The target was an acyl carrier protein from Bacteroidota.

Target sequence: MGIEEIIEKTNLIFVDEFEVDEDELSPDAVLRDALELDSLDYVDLVVAIESCFSVKLVAEDFKKVDTLQSFYDLLAEKVNA

Starting minibinder sequence: SLFMALFEILLAIRHGELVPIEDVERLFSDMEREFGVDLSEQLEYIRRAFREAAGLPAEERRRILMDAFYTIKGDPTFGDVLERPRRAWQ

Folding the sequences together gives this model.
Amino acid sequence: MGIEEIIEKTNLIFVDEFEVDEDELSPDAVLRDALELDSLDYVDLVVAIESCFSVKLVAEDFKKVDTLQSFYDLLAEKVNA
Amino acid sequence: SLFMALFEILLAIRHGELVPIEDVERLFSDMEREFGVDLSEQLEYIRRAFREAAGLPAEERRRILMDAFYTIKGDPTFGDVLERPRRAWQ
Repeated sequence: MGIEEIIEKTNLIFVDEFEVDEDELSPDAVLRDALELDSLDYVDLVVAIESCFSVKLVAEDFKKVDTLQSFYDLLAEKVNA
Repeated sequence: SLFMALFEILLAIRHGELVPIEDVERLFSDMEREFGVDLSEQLEYIRRAFREAAGLPAEERRRILMDAFYTIKGDPTFGDVLERPRRAWQ
């Protein structure tokens, strides 16, 4: 699965399921700032992403996540592993 | 750090993993110390949920535990703690 499809599907989840403002979804935006989610909401989002891409994300994976781009890169790594 | 610690515990619970109550107690103690709040009532609510979930199948256990955390999210004391890590990063 290519990075463009990963970005498209991920942003659809953000907008449609978590009501994130599409204007906040630039690749250089800090993920937590763009989403404005607490820890409970963040867990729900992660589980939705896991279901969409059939991957498992653990807390360790998020050590290298800062911007939206770094999150997309993590997903590409997991999907293409 | 406390945001990530809470996230880690909650993600493990949501995945259906067995999380010992002692890990939650330690986290609540750290939150009380960091934010200067008393979370005793909220922790006792979580303890009751852990007792209720004990011995049940994983799906029922994670539902009970996650529902309990969502319930105390509505509590003003715990709810304010959840928001503080977010503000600290803005």

All structures and changes in binding described here were computed from modelled interfaces, not measured.

## Step 1: Lys73Arg

Lys73Arg, in the binder's fourth helix, left predicted binding essentially unchanged. Lysine had formed salt bridges with target Asp38 and Asp41 while lying against Leu40, and arginine, also long and positively charged, did the same. Binder Phe3 lost its contact with target Asp38 and its backbone hydrogen bond to Ser39, at no apparent cost. The starting design remained the parent sequence, the best so far and the basis for the next change.

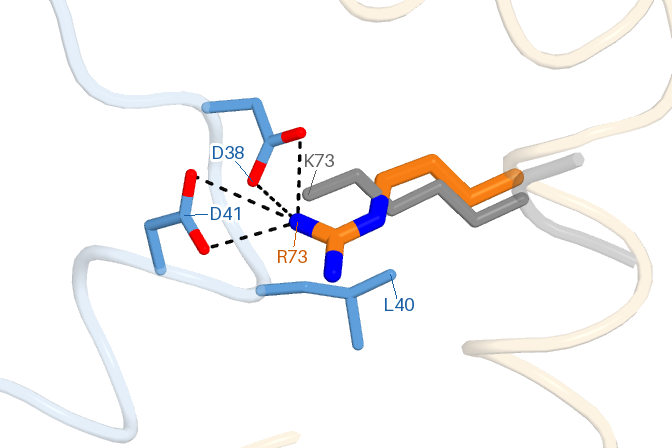
Lys73Arg beside target Asp38, Leu40 and Asp41, with the old side chain in gray, the new one in orange and target residues in blue. Throughout, dashed lines are the polar contacts of just the one model drawn; the text counts only contacts that most of the models share.

## Step 2: Lys73Ser

With Lys73Ser, predicted affinity fell. Serine made neither salt bridge and only grazed target Leu40, and a new salt bridge between binder Arg14 and target Asp44 did not compensate. Phe3 lost the same contacts as in step 1, so the likelier cause was that serine was too short to reach the aspartates. Lys73 stayed.

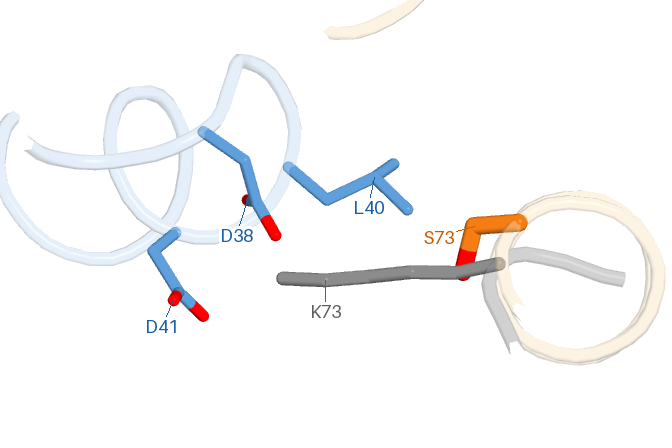
Lys73Ser with target Asp38, Leu40 and Asp41.

## Step 3: Leu11Phe and Leu82Lys

Together, Leu11Phe and Leu82Lys were predicted to impair binding. In the binder's first helix, Leu11 had rested on target Val43 and Val58, and phenylalanine extended that contact to Val46, Leu57 and Ala59. In the fifth helix, Lys82 kept leucine's contact with target Asp38 and added a salt bridge. These apparent gains did not explain the result, and neither change could be blamed individually. Both were dropped.

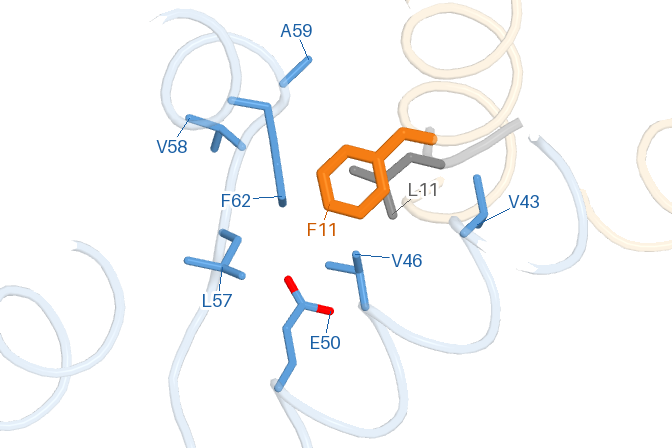
Leu11Phe among target Val43, Val46, Leu57, Val58 and Ala59.

## Step 4: Leu11Lys

Predicted affinity decreased sharply with Leu11Lys. Lysine formed a salt bridge with target Glu50 and a hydrogen bond to the Leu57 backbone, but gave up leucine's packing against Val43 and Val58. Nearby contacts shifted too, with binder Phe3 losing its hold on target Arg32, Asp38 and Ser39. Polar bonds were probably a poor exchange for covering the nonpolar valines, and the parent sequence kept Leu11.

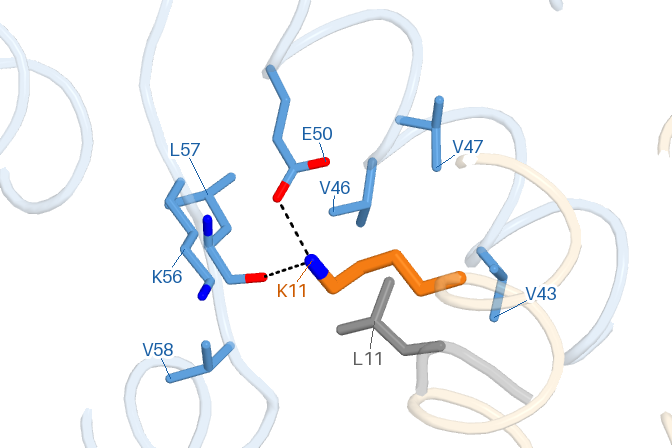
Leu11Lys near target Val43, Glu50, Leu57 and Val58.

## Step 5: Tyr70Arg and Lys73Arg

The pairing of Tyr70Arg with Lys73Arg made little difference to predicted affinity. Tyr70, in the binder's fourth helix, had leaned on target Leu40 and hydrogen-bonded to Asp44. Arginine replaced both interactions with a salt bridge to Asp44, while Arg73 preserved lysine's contacts. Since Lys73Arg alone had been neutral, the trade at position 70 appeared roughly even. Neither change was adopted.

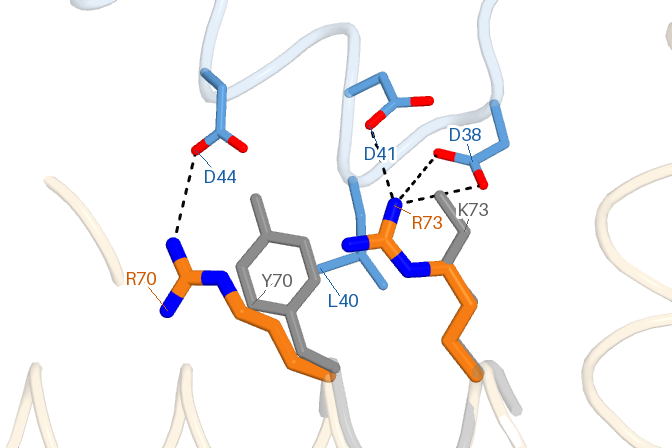
Tyr70Arg and Lys73Arg with target Asp38, Leu40, Asp41 and Asp44.

## Step 6: His15Arg

His15Arg reduced predicted binding. Histidine, in the binder's first helix, had hydrogen-bonded to target Glu50 and sat against both Glu50 and Lys56. Arginine made a salt bridge with Glu50 and a hydrogen bond to the Leu57 backbone, but brought its positive charge close to that of Lys56. This repulsion, along with binder Phe3 losing contact with target Asp38, Ser39 and Tyr42, may have outweighed the gains. The change was discarded.

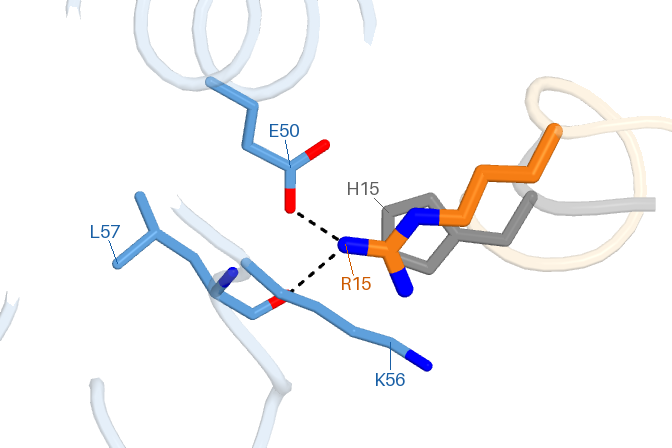
His15Arg beside target Glu50, Lys56 and Leu57.

## Step 7: Phe7Ala and Trp89Asn

When Phe7Ala and Trp89Asn were combined, predicted affinity fell steeply. The ring of Phe7, in the binder's first helix, had filled a hydrophobic patch formed by target Tyr42, Val43, Val46, Ala59 and Phe62, whereas alanine merely brushed Ser39 and Val43. Near the binder's C-terminus, Trp89 had lain against target Arg32, and asparagine found no lasting partner. Emptying the patch was plausibly the larger loss, although this step could not separate the two. Both aromatic residues were retained.

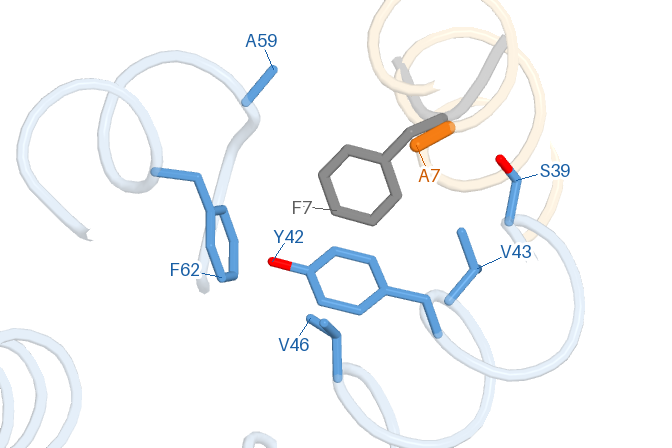
Phe7Ala at target Tyr42, Val43, Val46, Ala59 and Phe62.

## Step 8: His15Tyr

His15Tyr increased predicted affinity. Tyrosine gave up histidine's contacts with target Glu50, stayed against Lys56 and hydrogen-bonded to the backbone of Leu57 in the same loop. Elsewhere, binder Met4 settled against target Ala59 and Lys63, binder Glu8 formed a salt bridge with Lys63, and Phe3 left target Arg32.

Arg15 had also reached the Leu57 backbone, so that bond alone was an unlikely explanation. More probably, an uncharged ring suited the neighborhood of Lys56, and the new contacts with Lys63 helped. This design became the parent sequence.

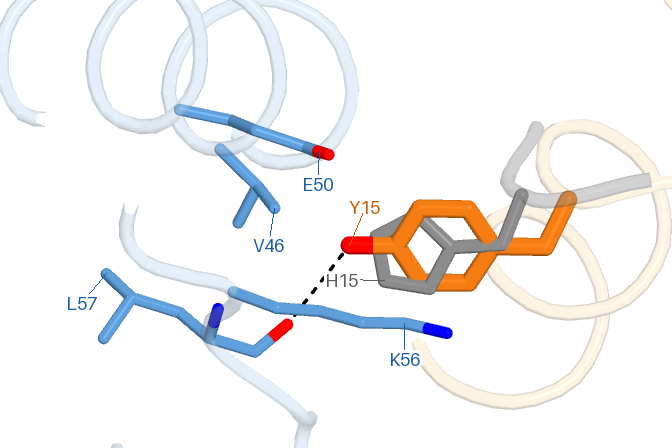
His15Tyr with target Glu50, Lys56 and Leu57.

## Step 9: Phe3Thr

Phe3Thr, near the start of the binder's first helix, was predicted to impair binding. Phenylalanine had packed against target Asp38, Ser39 and Tyr42, where a loop runs into a helix. Threonine kept only the backbone hydrogen bond to Ser39, which does not require a particular side chain. The ring's packing therefore seemed to matter in its own right, and Phe3 stayed.

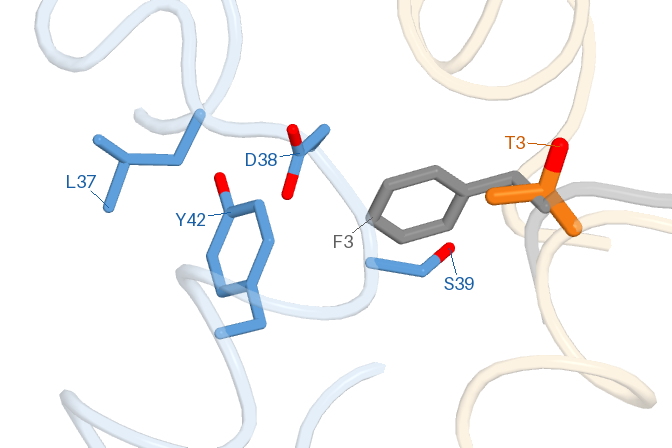
Phe3Thr next to target Asp38, Ser39 and Tyr42.

## Step 10: Arg14Ala and Tyr15His

Arg14Ala together with the reversion Tyr15His lowered predicted affinity. The long side chain of binder Arg14 had lain across target Val43 and Val47, which alanine hardly reached. His15 regained its hydrogen bond to target Glu50, but the bond to the Leu57 backbone disappeared, as did the contacts Met4 and Glu8 had gained in step 8. Undoing that step could itself account for a decline, leaving the cost of Arg14Ala uncertain. The parent sequence kept Arg14 and Tyr15.

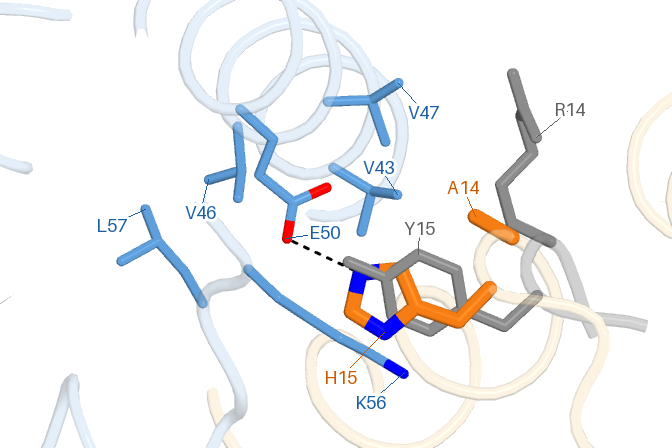
Arg14Ala and Tyr15His with target Val43, Val47, Glu50, Lys56 and Leu57.

## Step 11: Lys73Arg

Lys73Arg, now made alongside Tyr15, left predicted affinity about level. Arginine again reproduced lysine's salt bridges to target Asp38 and Asp41 and its contact with Leu40, and nothing shifted elsewhere. The two basic residues looked interchangeable here, and the parent sequence stood.

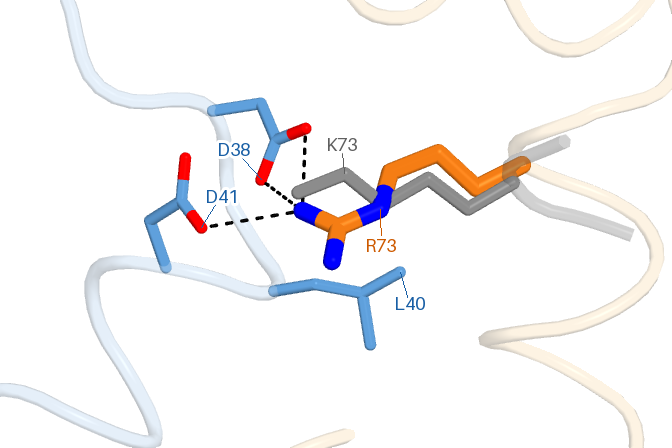
Lys73Arg facing target Asp38, Leu40 and Asp41.

## Step 12: Leu10Val

Predicted binding was much the same after Leu10Val. In the binder's first helix, leucine had touched target Ser39 and Leu40, while the shorter valine touched Leu40 and Val43. Binder Phe7 picked up the contact with Ser39, and Tyr70 and Trp89 gained packing against target Asp44 and Phe62, respectively. The site seemed to accept either branched hydrophobic residue, and the change was not carried forward.

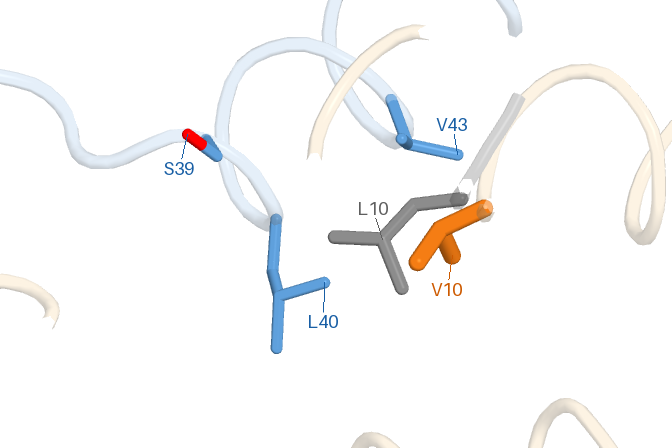
Leu10Val against target Ser39, Leu40 and Val43.

## Step 13: Lys73Arg and Pro85Ala

With Lys73Arg and Pro85Ala, predicted affinity rose. Arg73 held the familiar contacts with target Asp38, Asp41 and Leu40, and neither proline nor alanine at binder position 85 touched the target consistently, so the contacts offered no explanation.

Lys73Arg alone had been neutral in the same parent sequence, which pointed to Pro85Ala or to the combination. Proline lacks the backbone NH needed for helical hydrogen bonding, so alanine may have steadied the fifth helix, which carries the interface residues Leu82, Arg86 and Trp89. Both changes entered the parent sequence.

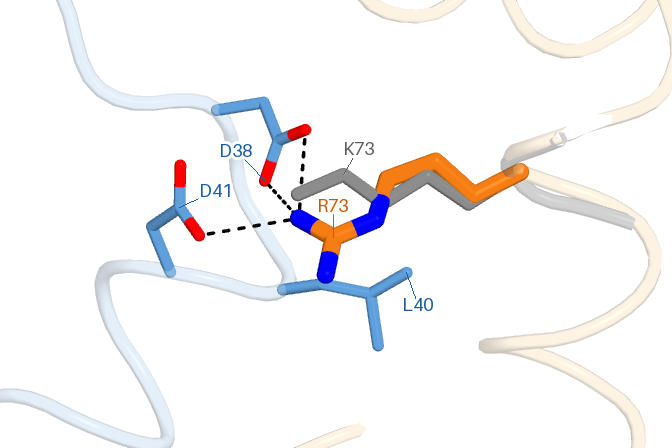
Lys73Arg alongside target Asp38, Leu40 and Asp41.

## Step 14: Arg73Gln

Arg73Gln had no clear effect on predicted affinity. Glutamine replaced the salt bridges to target Asp38 and Asp41 with hydrogen bonds and still lay against Leu40, while binder Tyr15 gained a contact with target Val46. Taken with the serine result, this suggested that position 73 depended more on reach and hydrogen-bond donation than on charge. Arg73 remained in place.

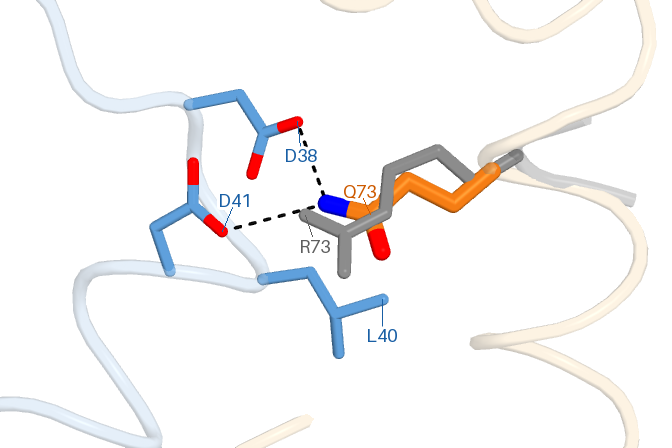
Arg73Gln with target Asp38, Leu40 and Asp41.

## Step 15: Leu6Thr and Phe7Thr

Leu6Thr and Phe7Thr together were predicted to impair binding severely. Binder Thr6 still touched target Ser39, as leucine had. Thr7 hydrogen-bonded to Ser39 but abandoned the whole patch of Tyr42, Val43, Val46, Ala59 and Phe62. The lost contacts implicated position 7, although placing neighboring threonines in the first helix may also have destabilized it. Neither change was kept.

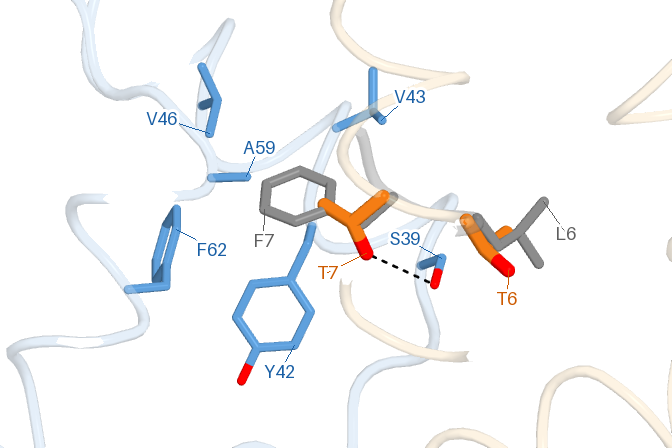
Leu6Thr and Phe7Thr near target Ser39, Tyr42, Val43, Val46, Ala59 and Phe62.

## Step 16: Phe3Leu and Tyr70Asn

Predicted affinity decreased with Phe3Leu and Tyr70Asn. Binder Leu3 retained the backbone hydrogen bond to target Ser39 and the contact with Tyr42, but no longer packed against Asp38 or Ser39. Binder Asn70 lost tyrosine's packing and hydrogen bond with target Asp44 and scarcely reached Leu40. Binder Leu82 also came away from Asp38. Either smaller side chain could have contributed, and the parent sequence was retained.

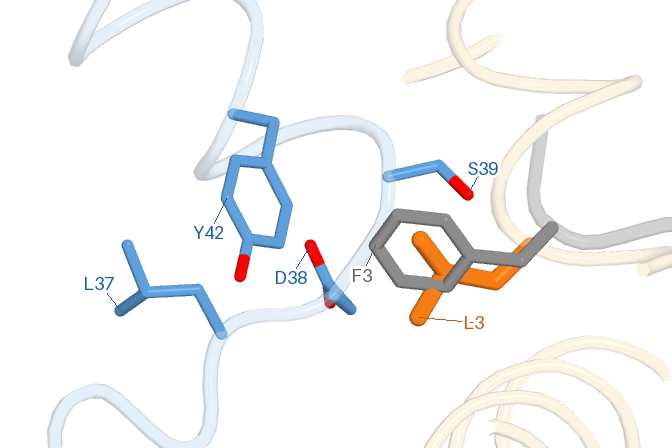
Phe3Leu beside target Asp38, Ser39 and Tyr42.

## Step 17: Phe3Tyr

Phe3Tyr caused a large fall in predicted affinity. Tyrosine kept the contacts with target Asp38 and Tyr42 and the backbone bond to Ser39, and added a hydrogen bond to the Leu37 backbone. However, packing against Ser39 was lost, as was binder Leu82's contact with Asp38. The extra hydroxyl may have forced the ring into a poorer position, though these modest shifts did not fully explain so large an effect. Phe3 was kept.

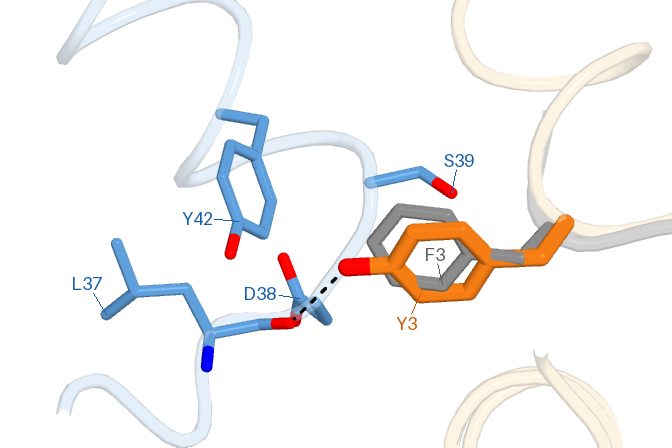
Phe3Tyr with target Leu37, Asp38, Ser39 and Tyr42.

## Step 18: Phe3His and Leu10Met

Combining Phe3His with Leu10Met reduced predicted binding. Binder His3 preserved phenylalanine's contacts with target Asp38, Ser39 and Tyr42 and added another hydrogen bond to Ser39. Binder Met10 only skimmed target Leu40 and Val43, whereas leucine had sat against Ser39 and Leu40. The more polar ring, the looser packing at position 10, or both could have been responsible. Both changes were set aside.

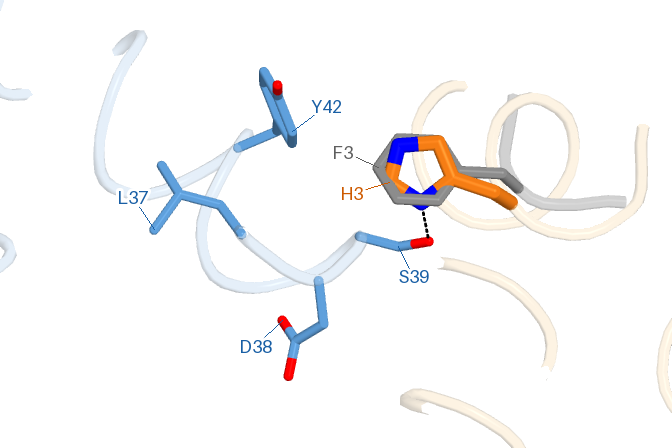
Phe3His at target Asp38, Ser39 and Tyr42.

## Step 19: Phe7Val

With Phe7Val, predicted affinity fell. Valine touched target Ser39 and Tyr42 but could not reach across Val43, Val46, Ala59 and Phe62 as the ring had, and a new contact between binder Leu10 and target Val43 did not make up the difference. Made alone, this change suggested that position 7 needed size as well as hydrophobicity. The parent sequence stayed as it was.

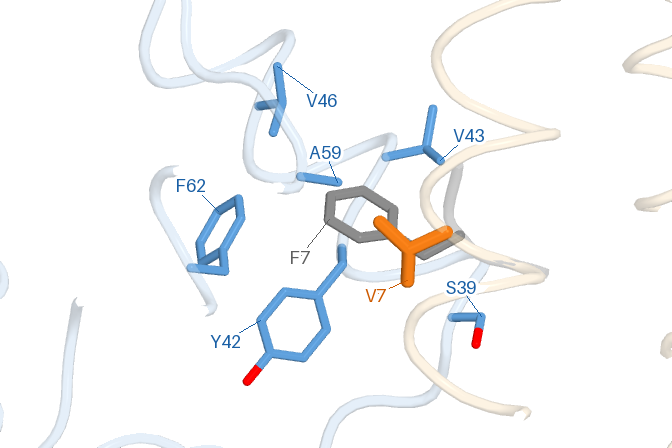
Phe7Val with target Ser39, Tyr42, Val43, Val46, Ala59 and Phe62.

## The final design and what the predictions favor

The best design came from step 13 and carried His15Tyr, Lys73Arg and Pro85Ala. Its predicted affinity was far higher than that of the starting design, and its interface was modelled with confidence.

Final sequence: SLFMALFEILLAIRYGELVPIEDVERLFSDMEREFGVDLSEQLEYIRRAFREAAGLPAEERRRILMDAFYTIRGDPTFGDVLERARRAWQ

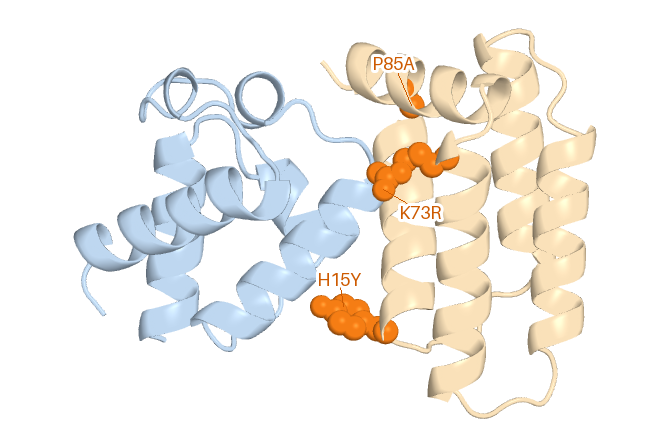
The final complex, with the target in pale blue, the binder in pale orange and the side chains that differ from the start as orange spheres.

The predictions favored a largely hydrophobic first helix. Binder position 7 called for a large nonpolar ring over target Tyr42, Val43, Val46, Ala59 and Phe62. Position 3 did best with phenylalanine against target Asp38, Ser39 and Tyr42, position 11 with leucine against Val43 and Val58, and position 10 with leucine or valine beside Leu40. At position 15, an uncharged tyrosine suited target Lys56, and it came with contacts from binder Met4 and Glu8 to target Lys63.

For the target's acidic residues, the predictions favored long hydrogen-bond donors: lysine, arginine or glutamine at binder position 73 for Asp38 and Asp41, and tyrosine or arginine at position 70 for Asp44. Alanine at position 85, tested only with Arg73, was preferred to proline despite making no lasting contact.

The predictions argued against shrinking Phe3 or Phe7, adding a hydroxyl to Phe3, shortening position 73 to serine, or placing a positive charge at position 11 or 15. A new hydrogen bond or salt bridge rarely made up for lost hydrophobic packing.